User: What is the target, and where does the binder sit on it?

Expert: It is a ribonuclease PIN domain-containing protein from a Candidatus Verstraetearchaeota archaeon, possibly just one domain of it. The binder, a nanobody, sits on a partly hydrophobic patch of helices and neighbouring loops.

User: Here is the target sequence: MCDEIYVLDTSAILYGVNVGELSGKVVMSRRASNEVISKREILDFYVSVGKIEVIDPCEAHVKRILEVAKATGDLPYLTEADVDTLALALRYLEEGKKVTLISDDFSVQNVARKVGIPYKPIATQGIKYEISWVVYCPGCKAVYVKAGKIGVCPRCGHVLSRKAIKKLKLRS

And here is the starting nanobody: QVQLQESGGGLVQAGGSLRLSCAASGNTSSIDVMGWYRQAPGKEREFVAGITADGTKYADSVKGRFTISRDNAKNTVYLQMNSLKPEDTAVYYCAAIWYPENSLYWGQGTQVTVSS

The predicted pose of the binder on its target:
């Protein structure tokens, strides 16, 4: 298959996804690309040579992502750039393309799962992330360190969700 | 862990030609993108041309006049600059992305001056 599409969120660029190892078309939403500051020159070079394409999503797909994220309870944890990234991935999925969304964000992944967008975590050379999961109440913002069963918040009764917390490891 | 060394700059009359070279050394097998940028006095550095495994790309201002090429055996990228204009006067920088760490490497720059 020669038509695979990789959709990158802002974190994928910031944490050094190996664009050269992606054997397909690589795209970012314009909003996600505009959030890149510390790796701006690298992103711009990739865009200038056509290895990364910056594309605006369609409003219809944005609306669909917003509705799903509201229904899953993830909407408060998604930036506008996250929504655009998901909407762009949804567009290519509905066009029949083989799509992979690259993101470590739990809320992005949860919405992607709900709409059927395949996703993978960010893989970086030589730097390892220790990912921790917490259980979190969207209603009262309480955080519960042990991420066991998903249930209801004992403080306010809202349905609980999971949130990934990253820790950087030193390179060895 | 890539070093880039430019050569070939100089003074040339408008309408003339120059060929820039950029020799890469170090861990060159993982270079994803190589290319050329330029910076004229008082202006920001701008993309000129780039080469990847998939082909070449050029800034609109140089299309049809400049040609980028690569000699993989020598790990060297060339910029053939034809029909030079005074507006092409700038310091030309070789640039490369080494994809294992998404690292951007720059050469020291070489001056190109086009007199009218």
């Amino acid at each position: 298959m020669c038509d695979e599409i990789y959709v990158l969120d802002t974190s994928a660029i910031l944490y050094g996804v190996n664009v050269g190892e992606l054997s397909g078309k690589v795209v970012m939403s314009r909003r996600a690309s505009n959030e890149v500051i510390s790796k701006r020159e690298i992103l711009d070079f990739y865009v200038s040579v056509g290895k990364i394409e910056v594309i605006d999503p369609c409003e219809a797909h944005v609306k669909r992502i917003l509705e799903v994220a509201k229904a899953t309870g993830d909407l408060p944890y998604l930036t506008e750039a996250d929504v655009d990234t998901l909407a762009l991935a949804l567009r290519y999925l509905e066009e029949g393309k083989k799509v992979t969304l690259i993101s470590d964000d739990f809320s992005v992944q949860n919405v992607a799962r709900k709409v059927g967008i395949p996703y993978k975590p960010i893989a970086t050379q030589g730097i390892k992330y220790e990912i921790s999961w917490v259980v979190y109440c969207p209603g009262c913002k309480a955080v519960y360190v042990k991420a066991g069963k998903i249930g209801v918040c004992p403080r306010c009764g809202h349905v609980l969700s999971r949130k990934a917390i990253k820790k950087l490891k030193l390179r060895s | 862990q890539v070093q880039l060394q430019e050569s070939g700059g100089g003074l040339v009359q408008a309408g003339g030609s120059l060929r820039l070279s950029c020799a890469a050394s170090g861990n060159t097998s993982s270079i994803d993108v190589m290319g050329w940028y330029r910076q004229a006095p008082g202006k920001e550095r701008e993309f000129v041309a780039g080469i990847t495994a998939d082909g070449t790309k050029y800034a609109d201002s140089v299309k049809g006049r400049f040609t980028i090429s690569r000699d993989n055996a020598k790990n060297t990228v060339y910029l053939q600059m034809n029909s030079l204009k005074p507006e092409d006067t700038a310091v030309y920088y070789c640039a490369a992305i080494w994809y294992p760490e998404n690292s951007l490497y720059w050469g020291q720059g070489t001056q190109v001056t086009v007199s009218s």

How do they meet?

Expert: The target's Phe45, Tyr46 and Val49 lie against the nanobody's CDRs and framework, while CDR3 also reaches the target's Gly16 to Glu21 stretch. Numbering runs sequentially along each chain, not by an antibody scheme. Every structure and every effect on binding described here is computed rather than measured. Each step is compared with the reference, the best design so far.

User: What happens with leucine in place of Lys57 and proline in place of Ser103 in the nanobody?

Expert: The pair is predicted to destabilize the complex severely. In the reference, Lys57 in CDR2 rests against the target's Val49, and Ser103 in CDR3 grazes its Ile42. The variant cannot be placed reliably. Proline may restrict the loop, but either swap could be responsible.

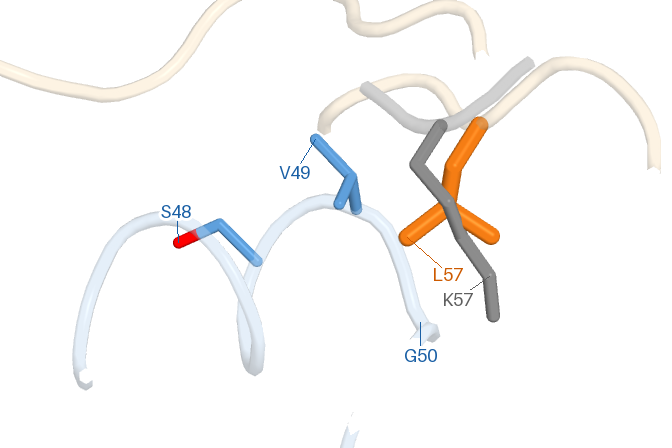
Leucine in place of Lys57 near the target's Ser48, Val49 and Gly50, with the old side chain gray, the new one orange and target residues blue. These views use one predicted model apiece and draw its polar contacts as dashes; only those that persist from model to model count as bonds in the text.

User: How about valine in place of both Gly50 and Leu104?

Expert: That makes a far poorer predicted binder, with no dependable pose. The nanobody's Gly50 in CDR2 only brushes the target's Val49, while Leu104 in CDR3 lies against the target's Glu41, Ile42 and Phe45. Valine adds bulk at the first position and shortens the reach of the second, and either might hurt.

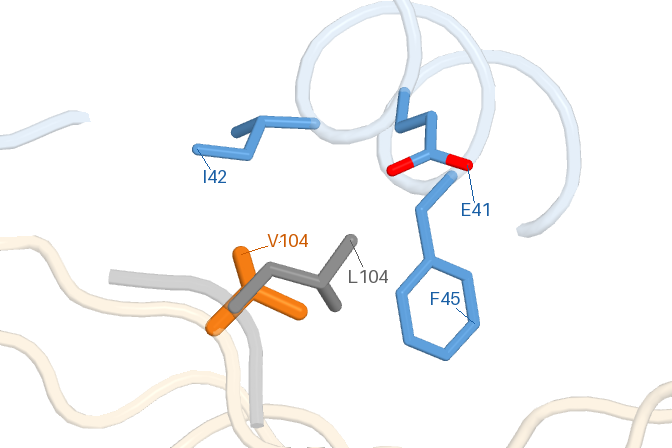
Valine in place of Leu104, laid onto the reference pose beside the target's Glu41, Ile42 and Phe45.

User: And arginine in place of Ala96, with aspartate in place of Tyr99?

Expert: Predicted binding is essentially unchanged, so the reference stays. Both swaps are in CDR3. Arg96, like the alanine, hardly meets the target's Phe45. Tyr99 lies against the target's Asn18, Gly20 and Glu21, whereas aspartate hydrogen-bonds to Asn18 but brings its negative charge close to Glu21.

The pose also shifts. The nanobody's Lys57 gains a hydrogen bond to the backbone of target Val47, its Asp32 loses those to target Gly20 and Tyr46, and its Phe47 leaves target Phe45. Gains and losses may roughly cancel.

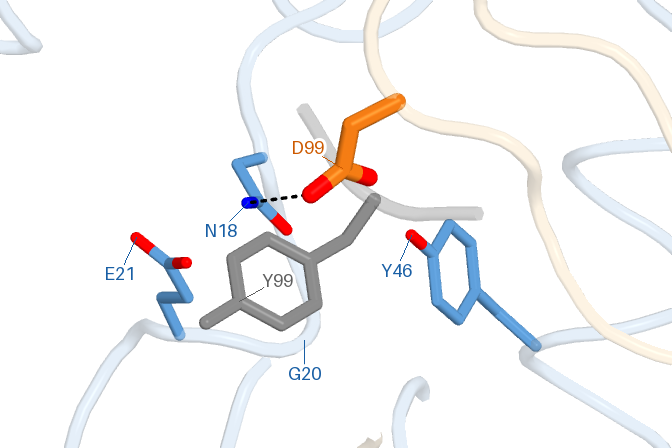
Aspartate in place of Tyr99 near the target's Asn18, Gly20, Glu21 and Tyr46.

User: What does leucine in place of Gly50 do alone?

Expert: It is predicted to destabilize the complex greatly. The glycine's light touch on the target's Val49 gives way to an uncertain placement of the whole nanobody. Leucine would seem to suit a hydrophobic neighbour, so the likely problem is a lack of room.

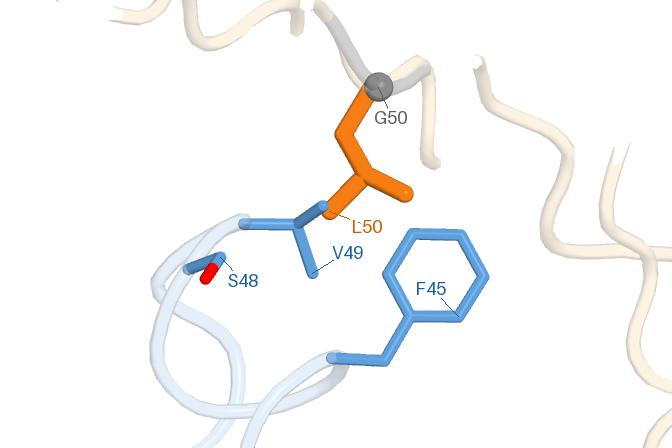
Leucine in place of Gly50, laid onto the reference pose by the target's Phe45, Ser48 and Val49.

User: What about glutamate in place of Asp32 and aspartate in place of Gly35?

Expert: This is a much poorer predicted binder, and its pose is unresolved. Asp32 in CDR1 hydrogen-bonds to the target's Gly20 backbone and Tyr46, and forms a salt bridge with its Lys51. Glutamate keeps the charge but may overreach. Gly35, also in CDR1, skims the target's Phe45, where aspartate could bury a charge against an aromatic ring. The two effects cannot be separated.

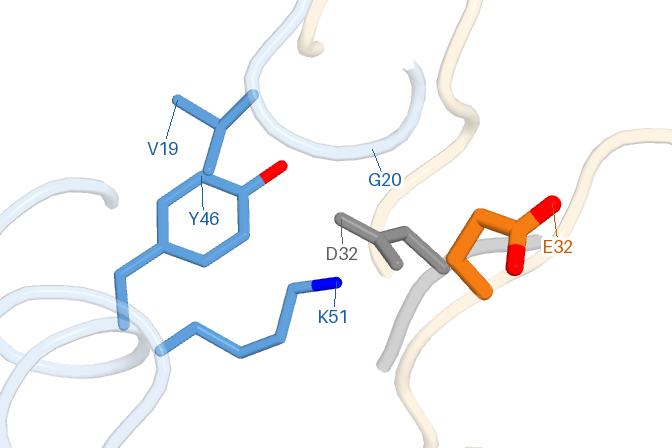
Glutamate in place of Asp32, laid onto the reference pose near the target's Gly20, Tyr46 and Lys51.

User: Suppose we take valine in place of Gly50 and glutamine in place of Thr52?

Expert: A large destabilization of the complex is predicted, with no trustworthy arrangement of the chains. Both CDR2 positions face the target's Val49, the threonine making the fuller contact. Crowding at position 50 might be enough to explain this, so glutamine's own effect is unknown.

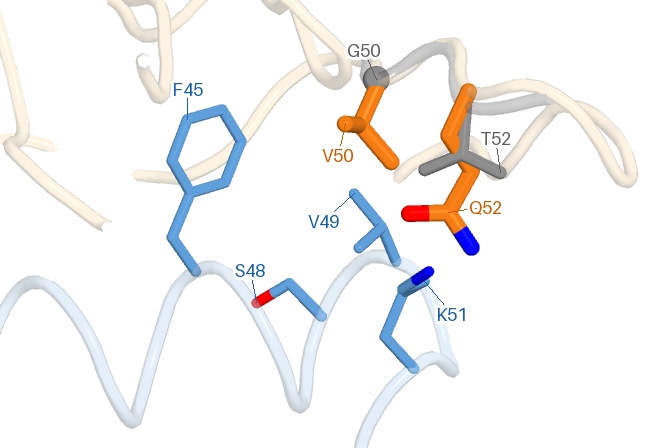
Glutamine in place of Thr52 and valine in place of Gly50, laid onto the reference pose near the target's Phe45, Ser48 and Val49.

User: How do glycine in place of Glu101 and leucine in place of Asn102 fare?

Expert: Together they are predicted to stabilize the complex, and this design becomes the reference. Glu101 in CDR3 has only glancing contact with the target's Lys39 and Gln125, while the glycine's backbone hydrogen-bonds to target Asn18 and Lys39. Asn102 touches the target's Gly16 and hydrogen-bonds to its Val17 backbone. Leucine gives up that bond but nestles against target Gly16, Val19, Ile42 and Tyr46.

A flexible residue beside a hydrophobic one plausibly fits this largely nonpolar spot better, though the credit belongs to the pair.

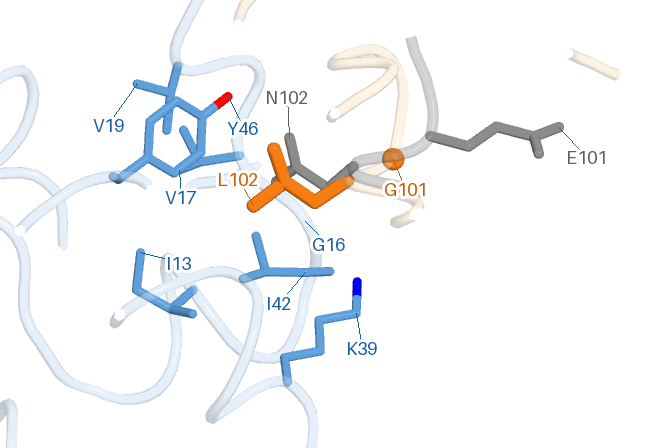
Leucine in place of Asn102 and glycine in place of Glu101 among the target's Gly16, Val17, Val19, Lys39, Ile42 and Tyr46.

User: What about valine in place of Ile97?

Expert: The result is a poorer predicted binder. Like isoleucine, valine at this CDR3 position contacts the target's Ile42, Phe45 and Tyr46. However, the nanobody's Tyr99 loses touch with target Gly20 and Glu21, and its Gly101 loses the bond to Asn18. A salt bridge gained between its Asp54 and target Lys51 apparently does not compensate. The larger isoleucine may help hold the loop in position.

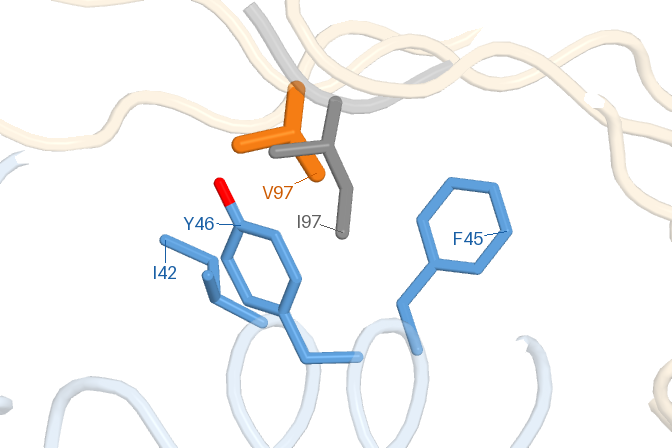
Valine in place of Ile97 against the target's Ile42, Phe45 and Tyr46.

User: And tyrosine in place of Gly35?

Expert: The swap is predicted to destabilize the complex sharply, leaving no credible pose. Glycine just reaches the target's Phe45, a ring already surrounded by the nanobody's Val33, Tyr37, Ala95 and Ile97. Its lack of a side chain probably leaves the space that ring needs.

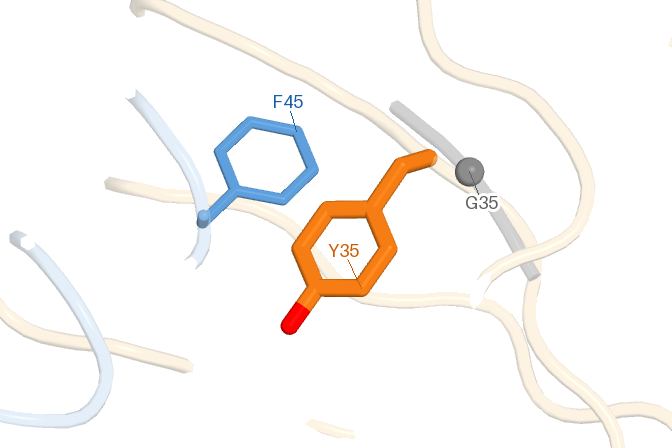
Tyrosine in place of Gly35 next to the target's Phe45.

User: What comes of asparagine in place of Gly50 with leucine in place of Ile51?

Expert: They give a far poorer predicted binder that cannot be positioned with any certainty. Both original CDR2 residues make only slight contact with the target's Val49. The result fits a shortage of room at position 50 even for a polar side chain, although Leu51 may contribute.

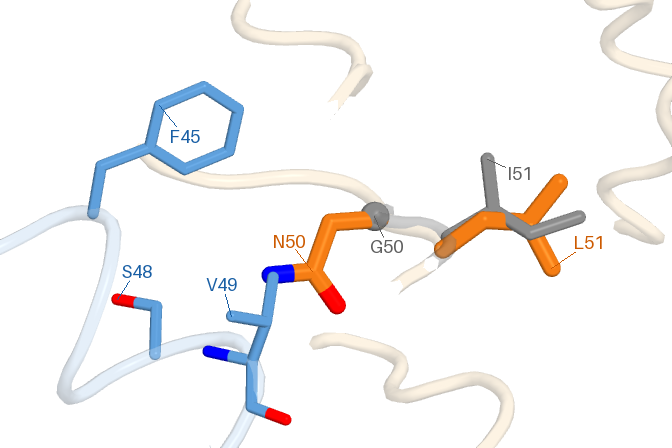
Asparagine in place of Gly50 and leucine in place of Ile51, laid onto the reference pose near the target's Phe45, Ser48 and Val49.

User: How does isoleucine in place of Tyr99 compare?

Expert: It is neither a better nor a poorer predicted binder, and the reference stands. Tyrosine's packing on the target's Asn18, Gly20 and Glu21 dwindles to faint contact with Asn18, Gly20 and Tyr46. Meanwhile, the backbone of the nanobody's Leu102 gains a hydrogen bond to target Lys39. The aromatic ring appears dispensable.

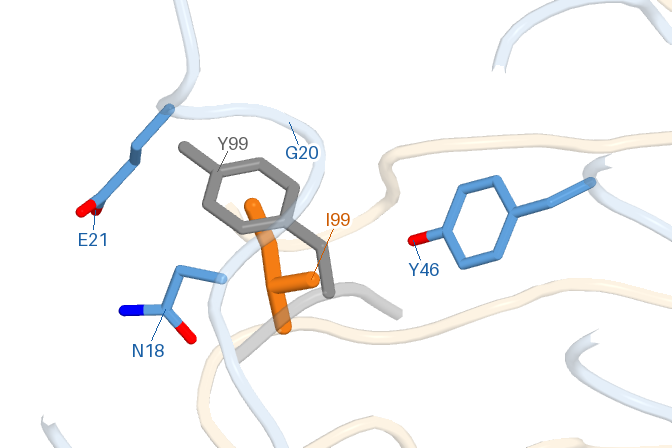
Isoleucine in place of Tyr99 near the target's Asn18, Gly20, Glu21 and Tyr46.

User: And glycine in place of Tyr99?

Expert: This swap is predicted to stabilize the complex, and it joins Gly101 and Leu102 in the new reference. Glycine loses the ring's packing and merely skims the target's Gly16, Val17 and Asn18, but its neighbours rearrange. The nanobody's Gly101 trades its bond to target Asn18 for a backbone-to-backbone bond with Gly16. Its Leu102 exchanges target Val19 for Ile13 and gains a backbone hydrogen bond to Lys39.

Since aspartate, in a paired swap, and isoleucine make little difference here, the benefit may come from glycine's freedom to let the loop settle.

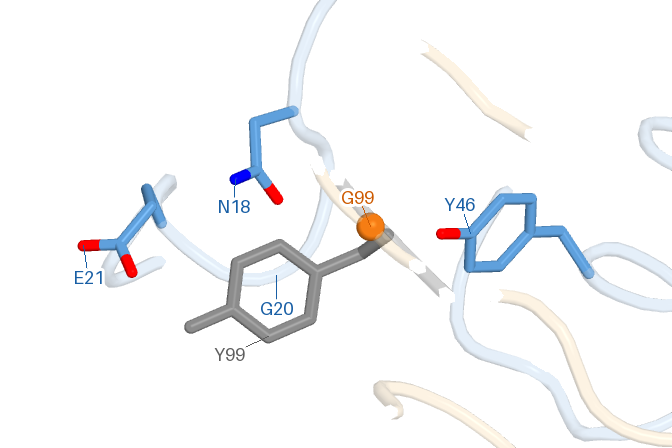
Glycine in place of Tyr99 near the target's Asn18, Gly20, Glu21 and Tyr46.

User: What does histidine in place of Leu104 do?

Expert: It yields a poorer predicted binder. Histidine still lies against the target's Glu41, Ile42 and Phe45, but the salt bridge from the nanobody's framework Arg45 to Glu41 disappears. A flat, polar ring probably suits Ile42 and Phe45 less well than leucine does, and may disturb that nearby charge pair.

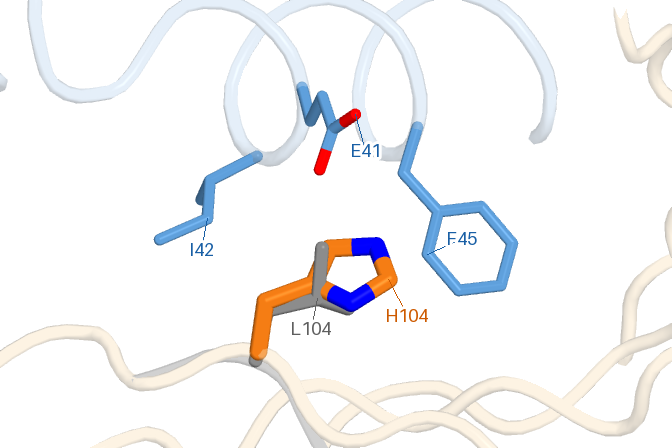
Histidine in place of Leu104 against the target's Glu41, Ile42 and Phe45.

User: What about phenylalanine in place of Asp32 and tryptophan in place of Gly50?

Expert: The complex is predicted to be heavily destabilized, and no convincing pose emerges. Phenylalanine cannot reproduce the aspartate's polar bonds to the target's Gly20, Tyr46 and Lys51. Tryptophan puts a very large side chain into the apparently tight spot by target Val49. Either could suffice.

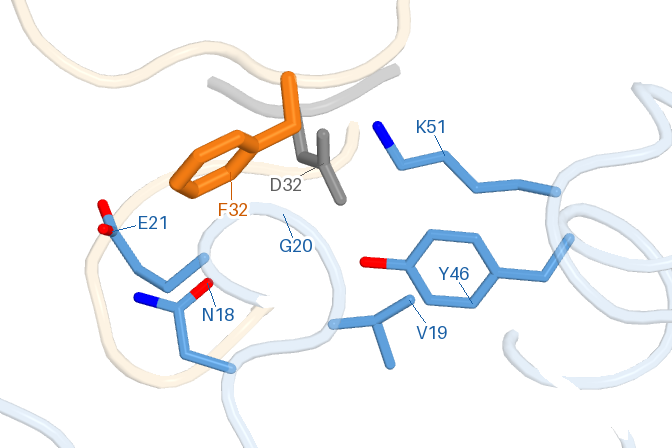
Phenylalanine in place of Asp32, laid onto the reference pose near the target's Gly20, Tyr46 and Lys51.

User: And glutamate in place of Thr52 with isoleucine in place of Lys57?

Expert: This pair makes a much poorer predicted binder, whose placement is in doubt. Both original residues rest on the target's Val49. Glutamate would bring a charge to that nonpolar contact, and branched isoleucine may not lie as the flexible lysine does, but neither swap is tested alone.

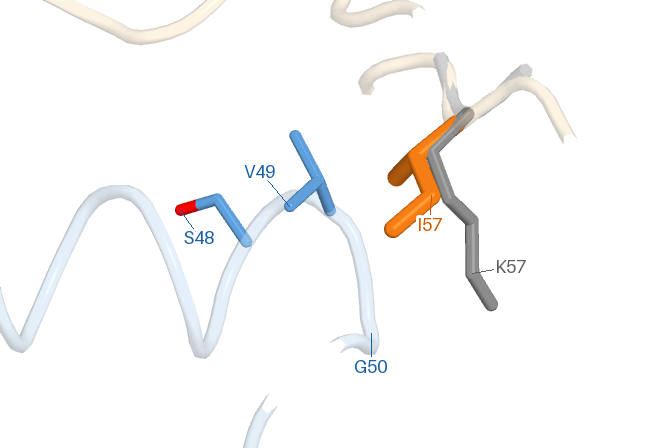
Isoleucine in place of Lys57, laid onto the reference pose near the target's Ser48, Val49 and Gly50.

User: What happens with alanine in place of Asp32?

Expert: It is predicted to destabilize the complex strongly. Alanine touches the target's Gly20 but loses the hydrogen bonds to Gly20 and Tyr46 and the salt bridge to Lys51. Packing also lapses between the nanobody's Phe47 and target Phe45, and between its Ile97 and target Ile42, and Gly101's bond to target Gly16 goes too.

The nanobody's Leu102 picks up target Asn18, and its Trp106 hydrogen-bonds to target Glu41, apparently too little to compensate. This lone swap suggests that the aspartate anchors the wider interface.

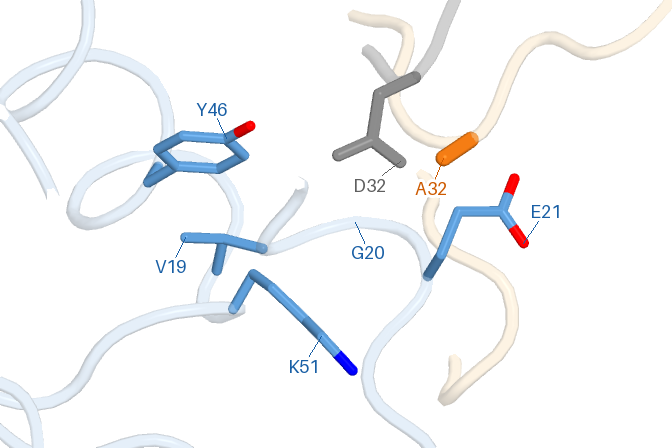
Alanine in place of Asp32 near the target's Gly20, Tyr46 and Lys51.

User: Which design comes out best overall?

Expert: The one with glycine in place of both Tyr99 and Glu101, and leucine in place of Asn102. It is a far better predicted binder than the start, with a confidently modelled interface.

Its sequence is: QVQLQESGGGLVQAGGSLRLSCAASGNTSSIDVMGWYRQAPGKEREFVAGITADGTKYADSVKGRFTISRDNAKNTVYLQMNSLKPEDTAVYYCAAIWGPGLSLYWGQGTQVTVSS

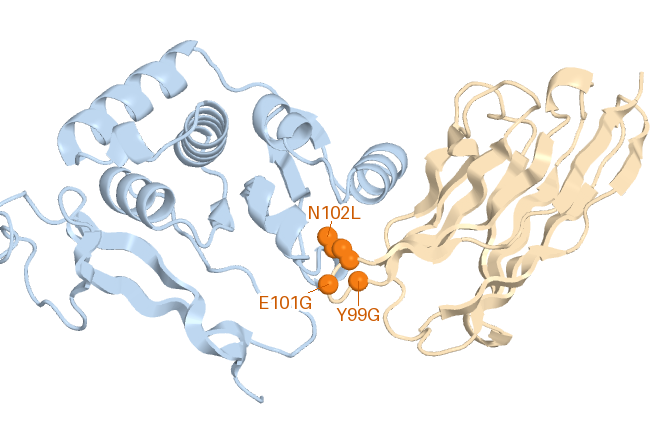
The whole final complex, with the target pale blue, the nanobody pale orange and side chains that differ from the start as orange spheres.

User: So what does this target want from a binder?

Expert: The predictions favor close hydrophobic cover for the target's Ile42, Phase-matched by shape to Phe45, Tyr46 and Val49. The nanobody's Ile97 does better there than valine, and Leu104 better than histidine. Its Val33, Tyr37, Phe47, Ala95, Thr52 and Lys57 complete the cover, though none is tested individually.

They also favor a short acidic side chain at nanobody position 32, bonding to the target's Gly20, Tyr46 and Lys51. The final model adds salt bridges from the nanobody's Arg45 and Asp54 to target Glu41 and Lys51, respectively. In CDR3, glycines at 99 and 101 accompany a leucine at 102 that reaches target Ile13, Ile42 and Tyr46, while the loop's backbone bonds to target Gly16 and Lys39.

The changes to avoid are removing Asp32, trimming Ile97, making position 104 polar, and adding bulk at the nanobody's Gly35 or Gly50, whose small size appears to leave room for the target's Phe45 and Val49.